# Recognizing a mixed polar and aromatic surface on a Cd(II)/Pb(II)-responsive regulator

A surface that mixes charged groups with aromatic rings poses a double problem. A binder must compensate the charges for the water they lose, while fitting closely enough to bury the rings. The Cd(II)/Pb(II)-responsive transcriptional regulator presents such a surface, with arginine and glutamate among tyrosine and histidine side chains. All structures and binding outcomes described here are computed, and none is measured.

Target sequence: MKIGELAKQTGCAVETIRYYEHEGLLPPATRNPANNYREYGAAHLERLVFIRRCRTLEMTRQEIRELLHARAEPNASCTTINSLIDEHITHVQARVAELKALEQQLIQLRRQCHDARANRDCGILRSLDHSVTDSPATPAPHHSELAKPLA

The starting design is a 73-residue minibinder: MSSRSRFARIFIYRYRYLRKRGLREEARAWARRFAEYPFPGDDDDVPALAYAILQASDDDDEDALIERFLRRR

Predicted complex (target, then binder):
Amino acid sequence: MKIGELAKQTGCAVETIRYYEHEGLLPPATRNPANNYREYGAAHLERLVFIRRCRTLEMTRQEIRELLHARAEPNASCTTINSLIDEHITHVQARVAELKALEQQLIQLRRQCHDARANRDCGILRSLDHSVTDSPATPAPHHSELAKPLA
Amino acid sequence: MSSRSRFARIFIYRYRYLRKRGLREEARAWARRFAEYPFPGDDDDVPALAYAILQASDDDDEDALIERFLRRR
């Protein structure tokens, strides 16, 4: 299939498919000798779906390369794959714990406004005015690493 | 929607500014930074746009890539 059809089937932009080829995450397309167009097959589609799933789990492109390399070795031990996933689970668990702590802080703040009638009498506003919350920062989106270098 | 992310706006705005001022080497260096940066997450469209711009033949091809990117999101 041509790259446009692969893009439609996967919802992946043409530029992103070409970028993944450049990054070595997709094998290079075969050139049709009759017209020199790039042609993609079922293997490209399946790998692109796999890559997209890994990215939704917040895996880096390097981690995805390691998984793809390990998949190409079906008789090798799964120790490297298991270690990579276990480390990623640990990072996800830490983010879940941070969100749960934030949830409890918001519940506590909401309870302080239980009897408030006006904003100047609101327990939530008084609590925020009189104390700095020690809550962990809201988990930064993946953008925060790039914003730091651009400052 | 996600193509209008903070990183997309930062990249496109400064790239266009540098190019309009004739600062081609600076614009290309800006694009290389975004193409090579290891973004975590599920949106590789920003580094893919930057890489495609570096491969473009002329300013009209670059503008077409940017406009298509903005319309998809």
């Amino acid at each position: 299939m041509k790259i446009g059809e692969l893009a439609k089937q996967t919802g992946c932009a043409v530029e992103t498919i070409r970028y993944y080829e450049h990054e070595g995450l997709l094998p290079p397309a075969t050139r049709n000798p009759a017209n020199n167009y790039r042609e993609y097959g079922a293997a490209h589609l399946e790998r692109l779906v796999f890559i997209r799933r890994c990215r939704t789990l917040e895996m880096t492109r390097q981690e995805i390369r390691e998984l793809l390399h390990a998949r190409a070795e079906p008789n090798a031990s799964c120790t490297t794959i298991n270690s990579l996933i276990d480390e990623h689970i640990t990072h996800v668990q830490a983010r879940v714990a941070e969100l749960k702590a934030l949830e409890q802080q918001l519940i506590q703040l909401r309870r302080q406004c239980h009897d408030a009638r006006a904003n100047r009498d609101c327990g939530i506003l008084r609590s925020l005015d009189h104390s700095v919350t020690d809550s962990p920062a809201t988990p930064a989106p993946h953008h925060s690493e790039l914003a730091k270098p651009l400052a | 929607m996600s193509s209008r992310s903070r990183f997309a706006r930062i990249f496109i705005y400064r790239y266009r500014y540098l190019r309009k001022r004739g600062l081609r080497e600076e614009a290309r260096a800006w694009a290389r930074r975004f193409a090579e940066y290891p973004f975590p997450g599920d949106d590789d469209d920003v580094p893919a746009l930057a890489y495609a711009i570096l491969q473009a033949s002329d300013d009209d091809d670059e503008d077409a890539l940017i406009e298509r990117f903005l319309r998809r999101r």

The binder's third helix lies against target E15, T16, Y19, Y20, H22, R55 and R61. The preceding loop offers backbone hydrogen bonds to those arginines, while the fourth helix and tail reach target E15. Each variant is compared with the parent, the best design up to that point, and substitutions always refer to the binder.

## 1. D42Y and A48V

Together, D42Y and A48V are expected to hurt. In the parent's third helix, D42 rests against target R55 and T56, and A48 nestles among target E15, T16 and Y19. The variant cannot be placed reliably on the target. Losing an acid near an arginine could be responsible, as could crowding by the branched valine.

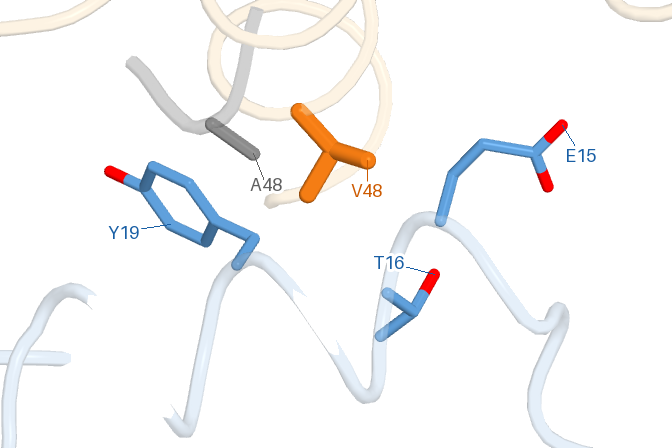
Binder A48V beside target E15, T16 and Y19, with the old side chain gray, the new one orange and target residues blue, as in all the close-ups. Here and below, any dashes link polar atoms that lie close in one sampled model; the discussion ignores those that don't recur across predictions.

## 2. R33E and Y37N

The variant carrying R33E and Y37N underperforms in silico. Binder R33, in the second helix, has no persistent target partner, while loop residue Y37 hydrogen-bonds to target R61 through its backbone. Asparagine could in principle keep that bond, yet no dependable complex emerges. The contacts do not reveal whether the charge reversal or the lost ring matters more.

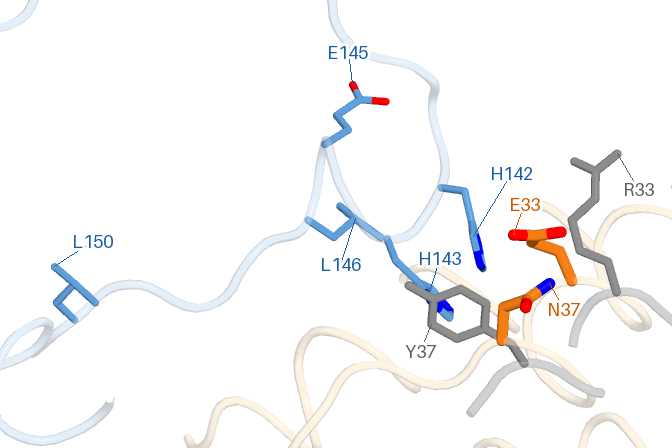
Binder Y37N and R33E, with target H142, H143, E145, L146 and L150.

## 3. F34N

With F34N, the binder is less likely to bind, by the model. F34 belongs to the second helix and makes no lasting target contact, so the variant's uncertain placement has no direct explanation at the interface. The phenyl ring may support the binder's own fold in a way that a small polar amide cannot.

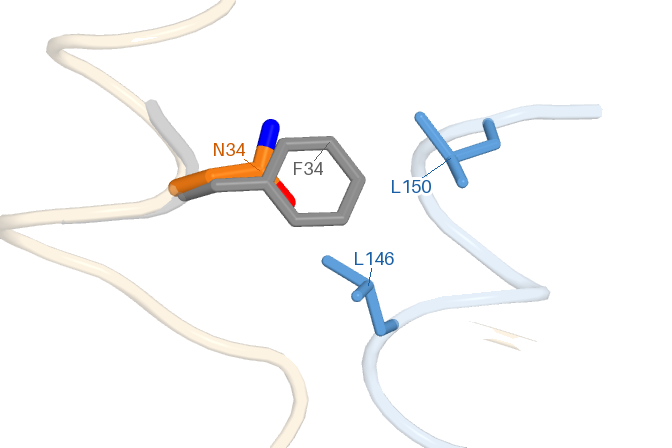
Binder F34N overlaid on the parent's pose, with target L146 and L150.

## 4. D42E and D44P

Combining D42E with D44P is expected to hurt. Glutamate keeps the charge of D42 beside target R55 but lengthens its reach. Proline removes the D44 carboxylate, which hydrogen-bonds to target Y20 and forms salt bridges with target R55 and R61, and it also constrains the backbone. The latter seems the harsher change, though the unresolved complex cannot separate the two.

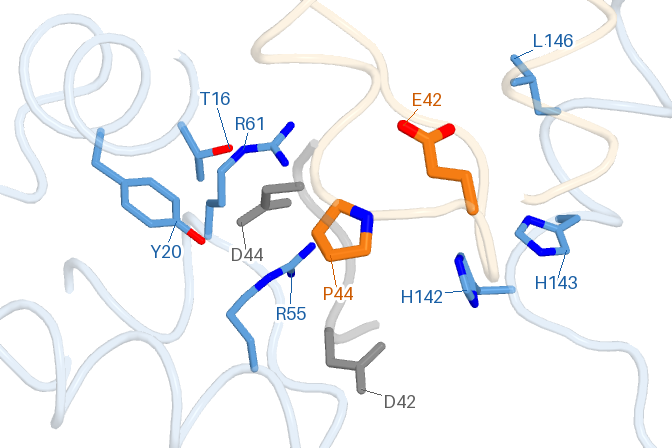
Binder D44P and D42E overlaid on the parent's pose, with target T16, Y20, R55, R61, H142, H143 and L146.

## 5. F39I and A48V

The pair F39I and A48V underperforms the parent in silico. Binder F39 sits in the loop and bonds to target R55 through its backbone, whose shape a branched isoleucine might alter. Valine again adds bulk facing target E15, T16 and Y19. The model finds no convincing arrangement, and neither substitution can be blamed alone.

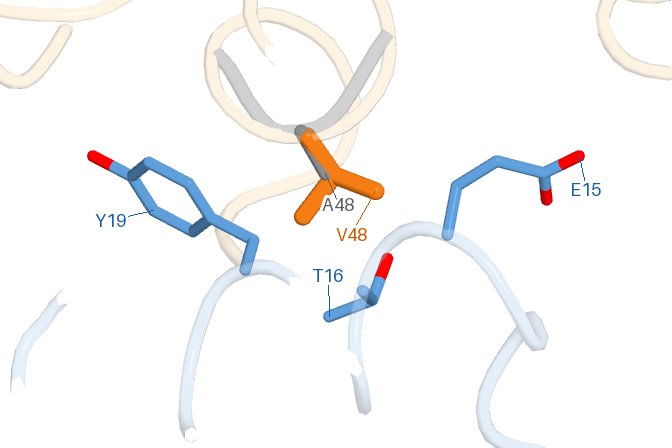
Binder A48V overlaid on the parent's pose, with target E15, T16 and Y19.

## 6. D45N and Y51A

By the model, D45N with Y51A makes binding less likely. In the third helix, D45 hydrogen-bonds to target T16, while Y51 lies against target Y19 and H22 and hydrogen-bonds to the histidine. Asparagine can still form hydrogen bonds but lacks the charge, and alanine gives up the whole ring. Either loss could account for the variant's ill-defined position.

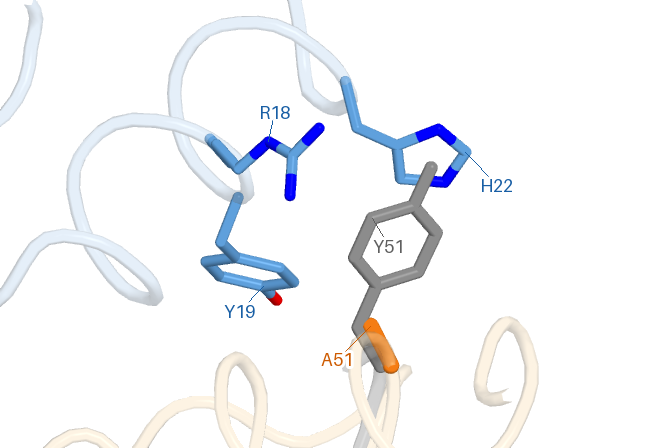
Binder Y51A overlaid on the parent's pose, with target R18, Y19 and H22.

## 7. D44A

On its own, D44A is expected to hurt. A methyl group can replace neither the hydrogen bond to target Y20 nor the salt bridges to target R55 and R61, and the binder no longer docks with confidence. This isolated change suggests that the pocket of tyrosine and arginine needs a carboxylate, consistent with variant 4.

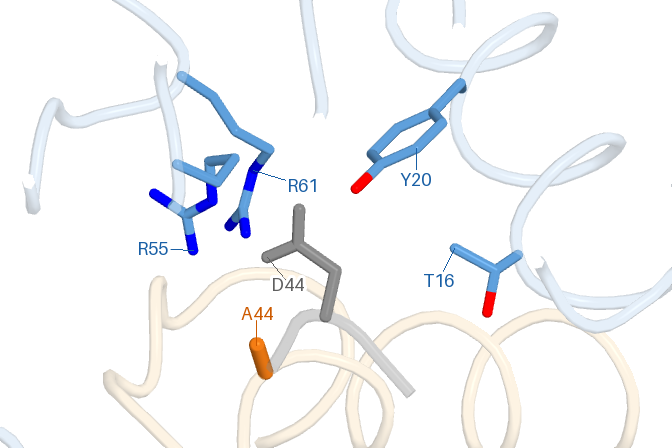
Binder D44A overlaid on the parent's pose, with target T16, Y20, R55 and R61.

## 8. A48I

The single substitution A48I underperforms in silico. Alanine fits against target E15, T16 and Y19, whereas isoleucine yields no trustworthy complex. The likely reason is steric: where helices approach closely, a larger side chain pushes them apart. Both valine-containing variants fit this reading.

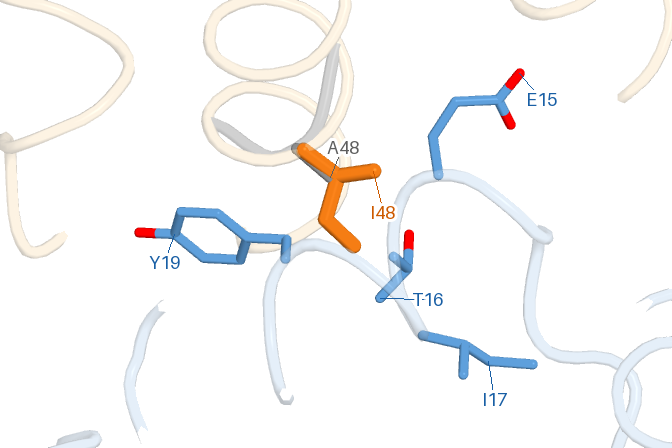
Binder A48I overlaid on the parent's pose, with target E15, T16, I17 and Y19.

## 9. P40R

P40R makes the design more likely to bind, by the model. The loop proline only grazes target R55 and E58. As the binder repositions, arginine extends along target E58, T60 and H91, hydrogen-bonds to the E58 backbone and to H91, and forms a salt bridge with target E63. Its long stem and charged, hydrogen-donating tip appear well matched to this previously little-used patch. The variant becomes the parent.

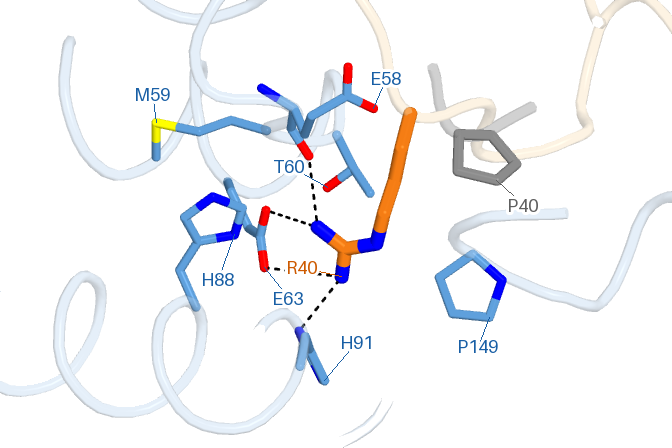
Binder P40R, with target E58, M59, T60, E63, H88, H91 and P149.

## 10. M1N and Y37M

M1N together with Y37M is expected to hurt badly. The binder's terminal M1 has no regular target contact. In the current parent, however, Y37 leans on target L146 and hydrogen-bonds to its backbone, besides making its own backbone bond to target R61. Methionine has neither ring nor hydroxyl, and the variant finds no reliable seat. Y37M is the likelier cause, but it is not tested alone.

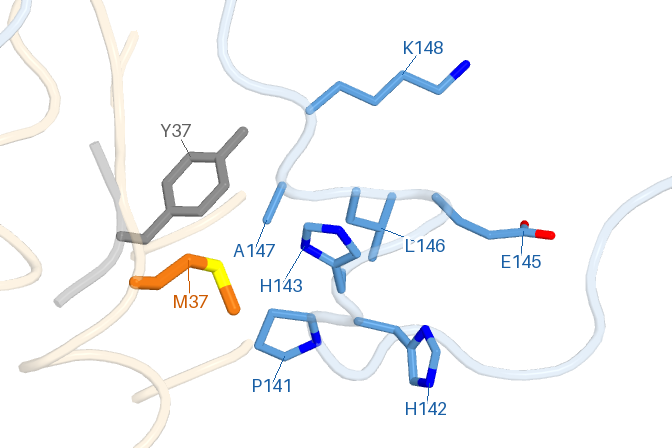
Binder Y37M, with target P141, H142, H143, E145, L146, A147 and K148.

## 11. R40K and G41H

In silico, the variant with R40K and G41H underperforms. Lysine keeps the positive charge but lacks the flat guanidinium with which R40 links target E58, E63 and H91. Histidine restricts the loop where G41 makes a backbone hydrogen bond to target R55. With the complex left uncertain, either change remains a plausible cause.

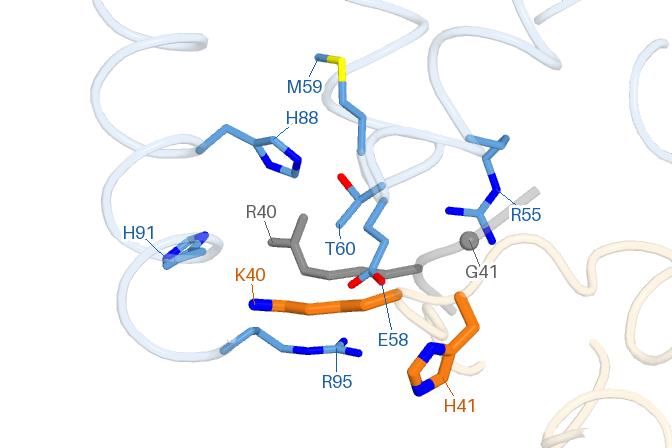
Binder R40K and G41H, with target R55, E58, M59, T60, H88, H91 and R95.

## 12. A35V and P47A

The combination of A35V and P47A strongly outperforms the parent in silico. In the second helix, V35 keeps the backbone hydrogen bond to target Y19, adds side-chain contact with that residue and gains a backbone bond to target R61. In the third helix, A47 touches target Y19 as proline did.

The binder also settles differently. Its G41 forms a backbone-to-backbone hydrogen bond with target M59, and its D42 and D45 form salt bridges with target R55. Binder F39 loses its bond to R55, and binder D44 loses both its R55 salt bridge and its close packing with target Y20. A better fit around Y19 may permit this reorganization, but the credit belongs to the pair. Both substitutions are carried forward.

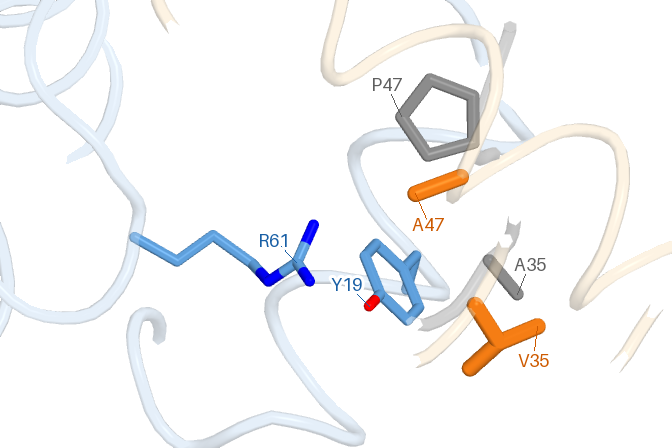
Binder A35V and P47A, with target Y19 and R61.

## 13. R6Q

R6Q leaves the binder much less likely to bind, by the model. From the first helix, R6 lies against target H143, a contact that the shorter, neutral glutamine does not maintain. Arginine's reach or charge may help hold this edge of the site, although the lost contact hardly explains so large an effect.

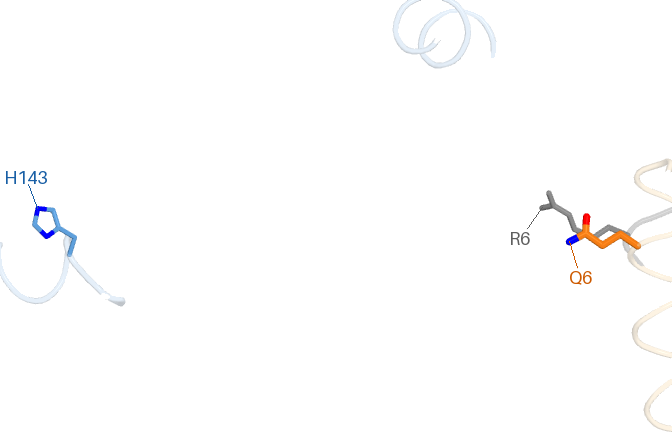
Binder R6Q, with target H143.

## 14. Y51F

Removing a hydroxyl through Y51F is expected to hurt substantially. The ring still meets target Y19 and H22, but the hydrogen bond to H22 disappears. Elsewhere, binder V35 loses its side-chain contact with target Y19 and its bond to target R61, and binder G41 releases target M59. Binder D44 regains its earlier contacts with target Y20 and R55, and binder A48 touches target E15, evidently without compensating. A plain phenyl ring seems insufficient to hold the parent's arrangement.

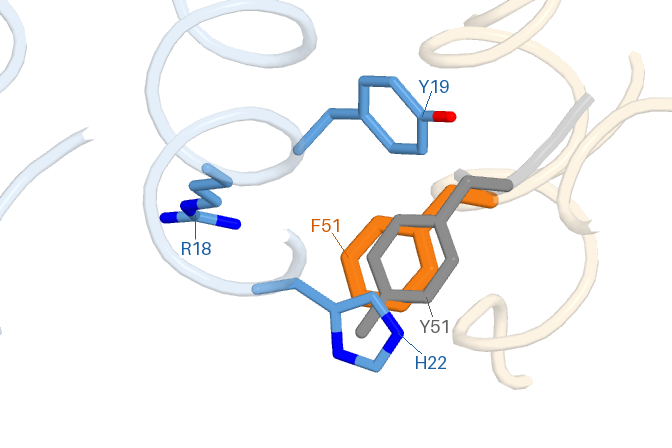
Binder Y51F, with target R18, Y19 and H22.

## 15. D42A and A48G

With D42A and A48G, the design underperforms by a wide margin in silico. A42 exchanges the salt bridge to target R55 for a backbone hydrogen bond, and G48 only brushes the surface where alanine met target T16 and Y19. The binder moves, bringing its D44 against target Y20 but separating its L65 and R68 from target E15. Lost charge, lost packing and glycine's weak helix preference could all contribute.

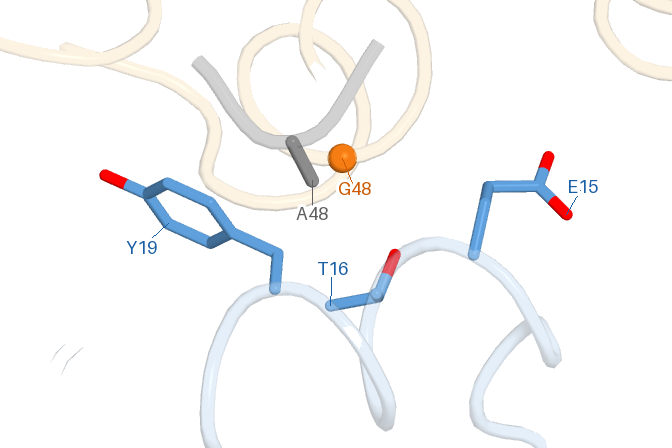
Binder A48G, with target E15, T16 and Y19.

## 16. F7W and A48W

By the model, the F7W and A48W variant is far less likely to bind. In the parent, F7 of the first helix rests on target L146, and A48 fits against target T16 and Y19. No credible complex forms with the tryptophans. Crowding at position 48 would agree with A48I, while the separate effect of F7W remains unknown.

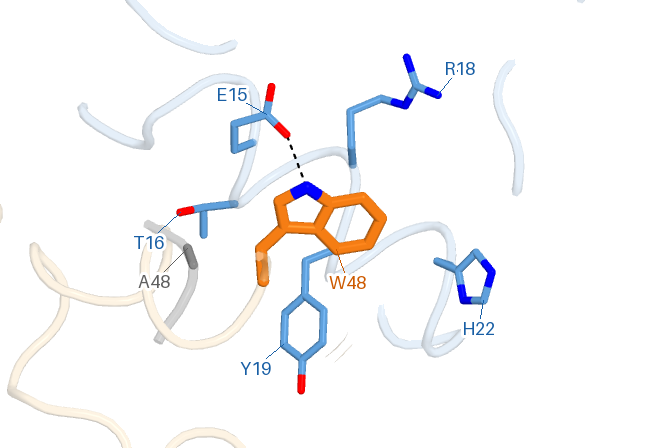
Binder A48W, with target E15, T16, R18, Y19 and H22.

## 17. Y51W

Y51W performs about as well as the parent in silico. Tryptophan loses the hydrogen bond to target H22 but covers target R18 as well as Y19 and H22, and a change in the binder's position brings its A48 against target E15. Broader contact may offset the missing bond, which phenylalanine could not do. The parent is retained.

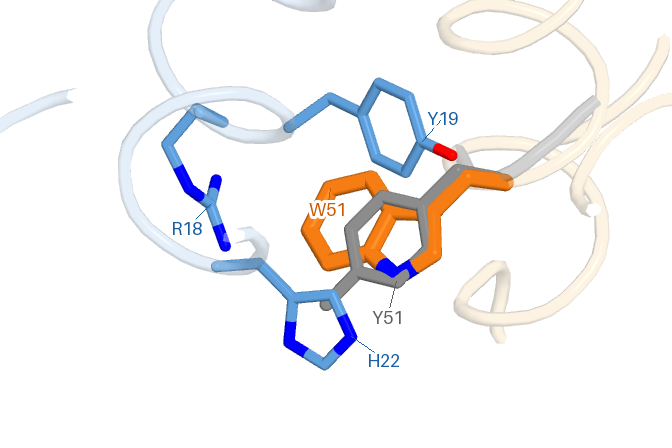
Binder Y51W, with target R18, Y19 and H22.

## What the target asks of a binder

The best design is variant 12, which carries A35V, P40R and P47A. It far outperforms the starting design in silico, and its interface is predicted with confidence.

Final sequence: MSSRSRFARIFIYRYRYLRKRGLREEARAWARRFVEYPFRGDDDDVAALAYAILQASDDDDEDALIERFLRRR

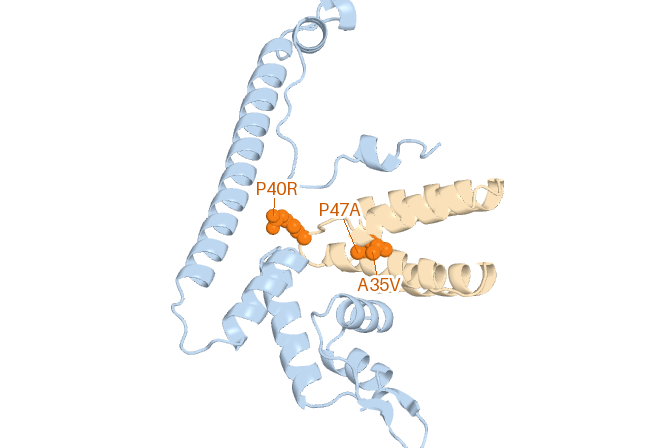
The whole final complex, with the target pale blue, the binder pale orange and side chains that differ from the start shown as orange spheres.

The predictions favor a close fit around target Y19, provided by binder V35 and A47, which are supported as a pair, and by alanine at position 48. Binder position 51 suits an aromatic side chain that either hydrogen-bonds to target H22, as tyrosine does, or covers more surface, as tryptophan does.

They also favor complementary charge. Binder aspartates 42, 44 and 45 serve target R55, R61, Y20 and T16, with the clearest evidence for D44. Binder R40 reaches target E58, E63 and H91, next to the backbone bond between binder G41 and target M59. At the edges, binder R6 meets target H143, while binder R68 and R72 pair with target E15, though those last arginines are untested.

The changes to avoid, by the model, are added bulk at binder position 48, loss of the acid at 44, phenylalanine at 51, glutamine at 6 and asparagine at 34. Replacing binder Y37 or G41, or shrinking A48 to glycine, also calls for caution, although those changes appear only in combinations.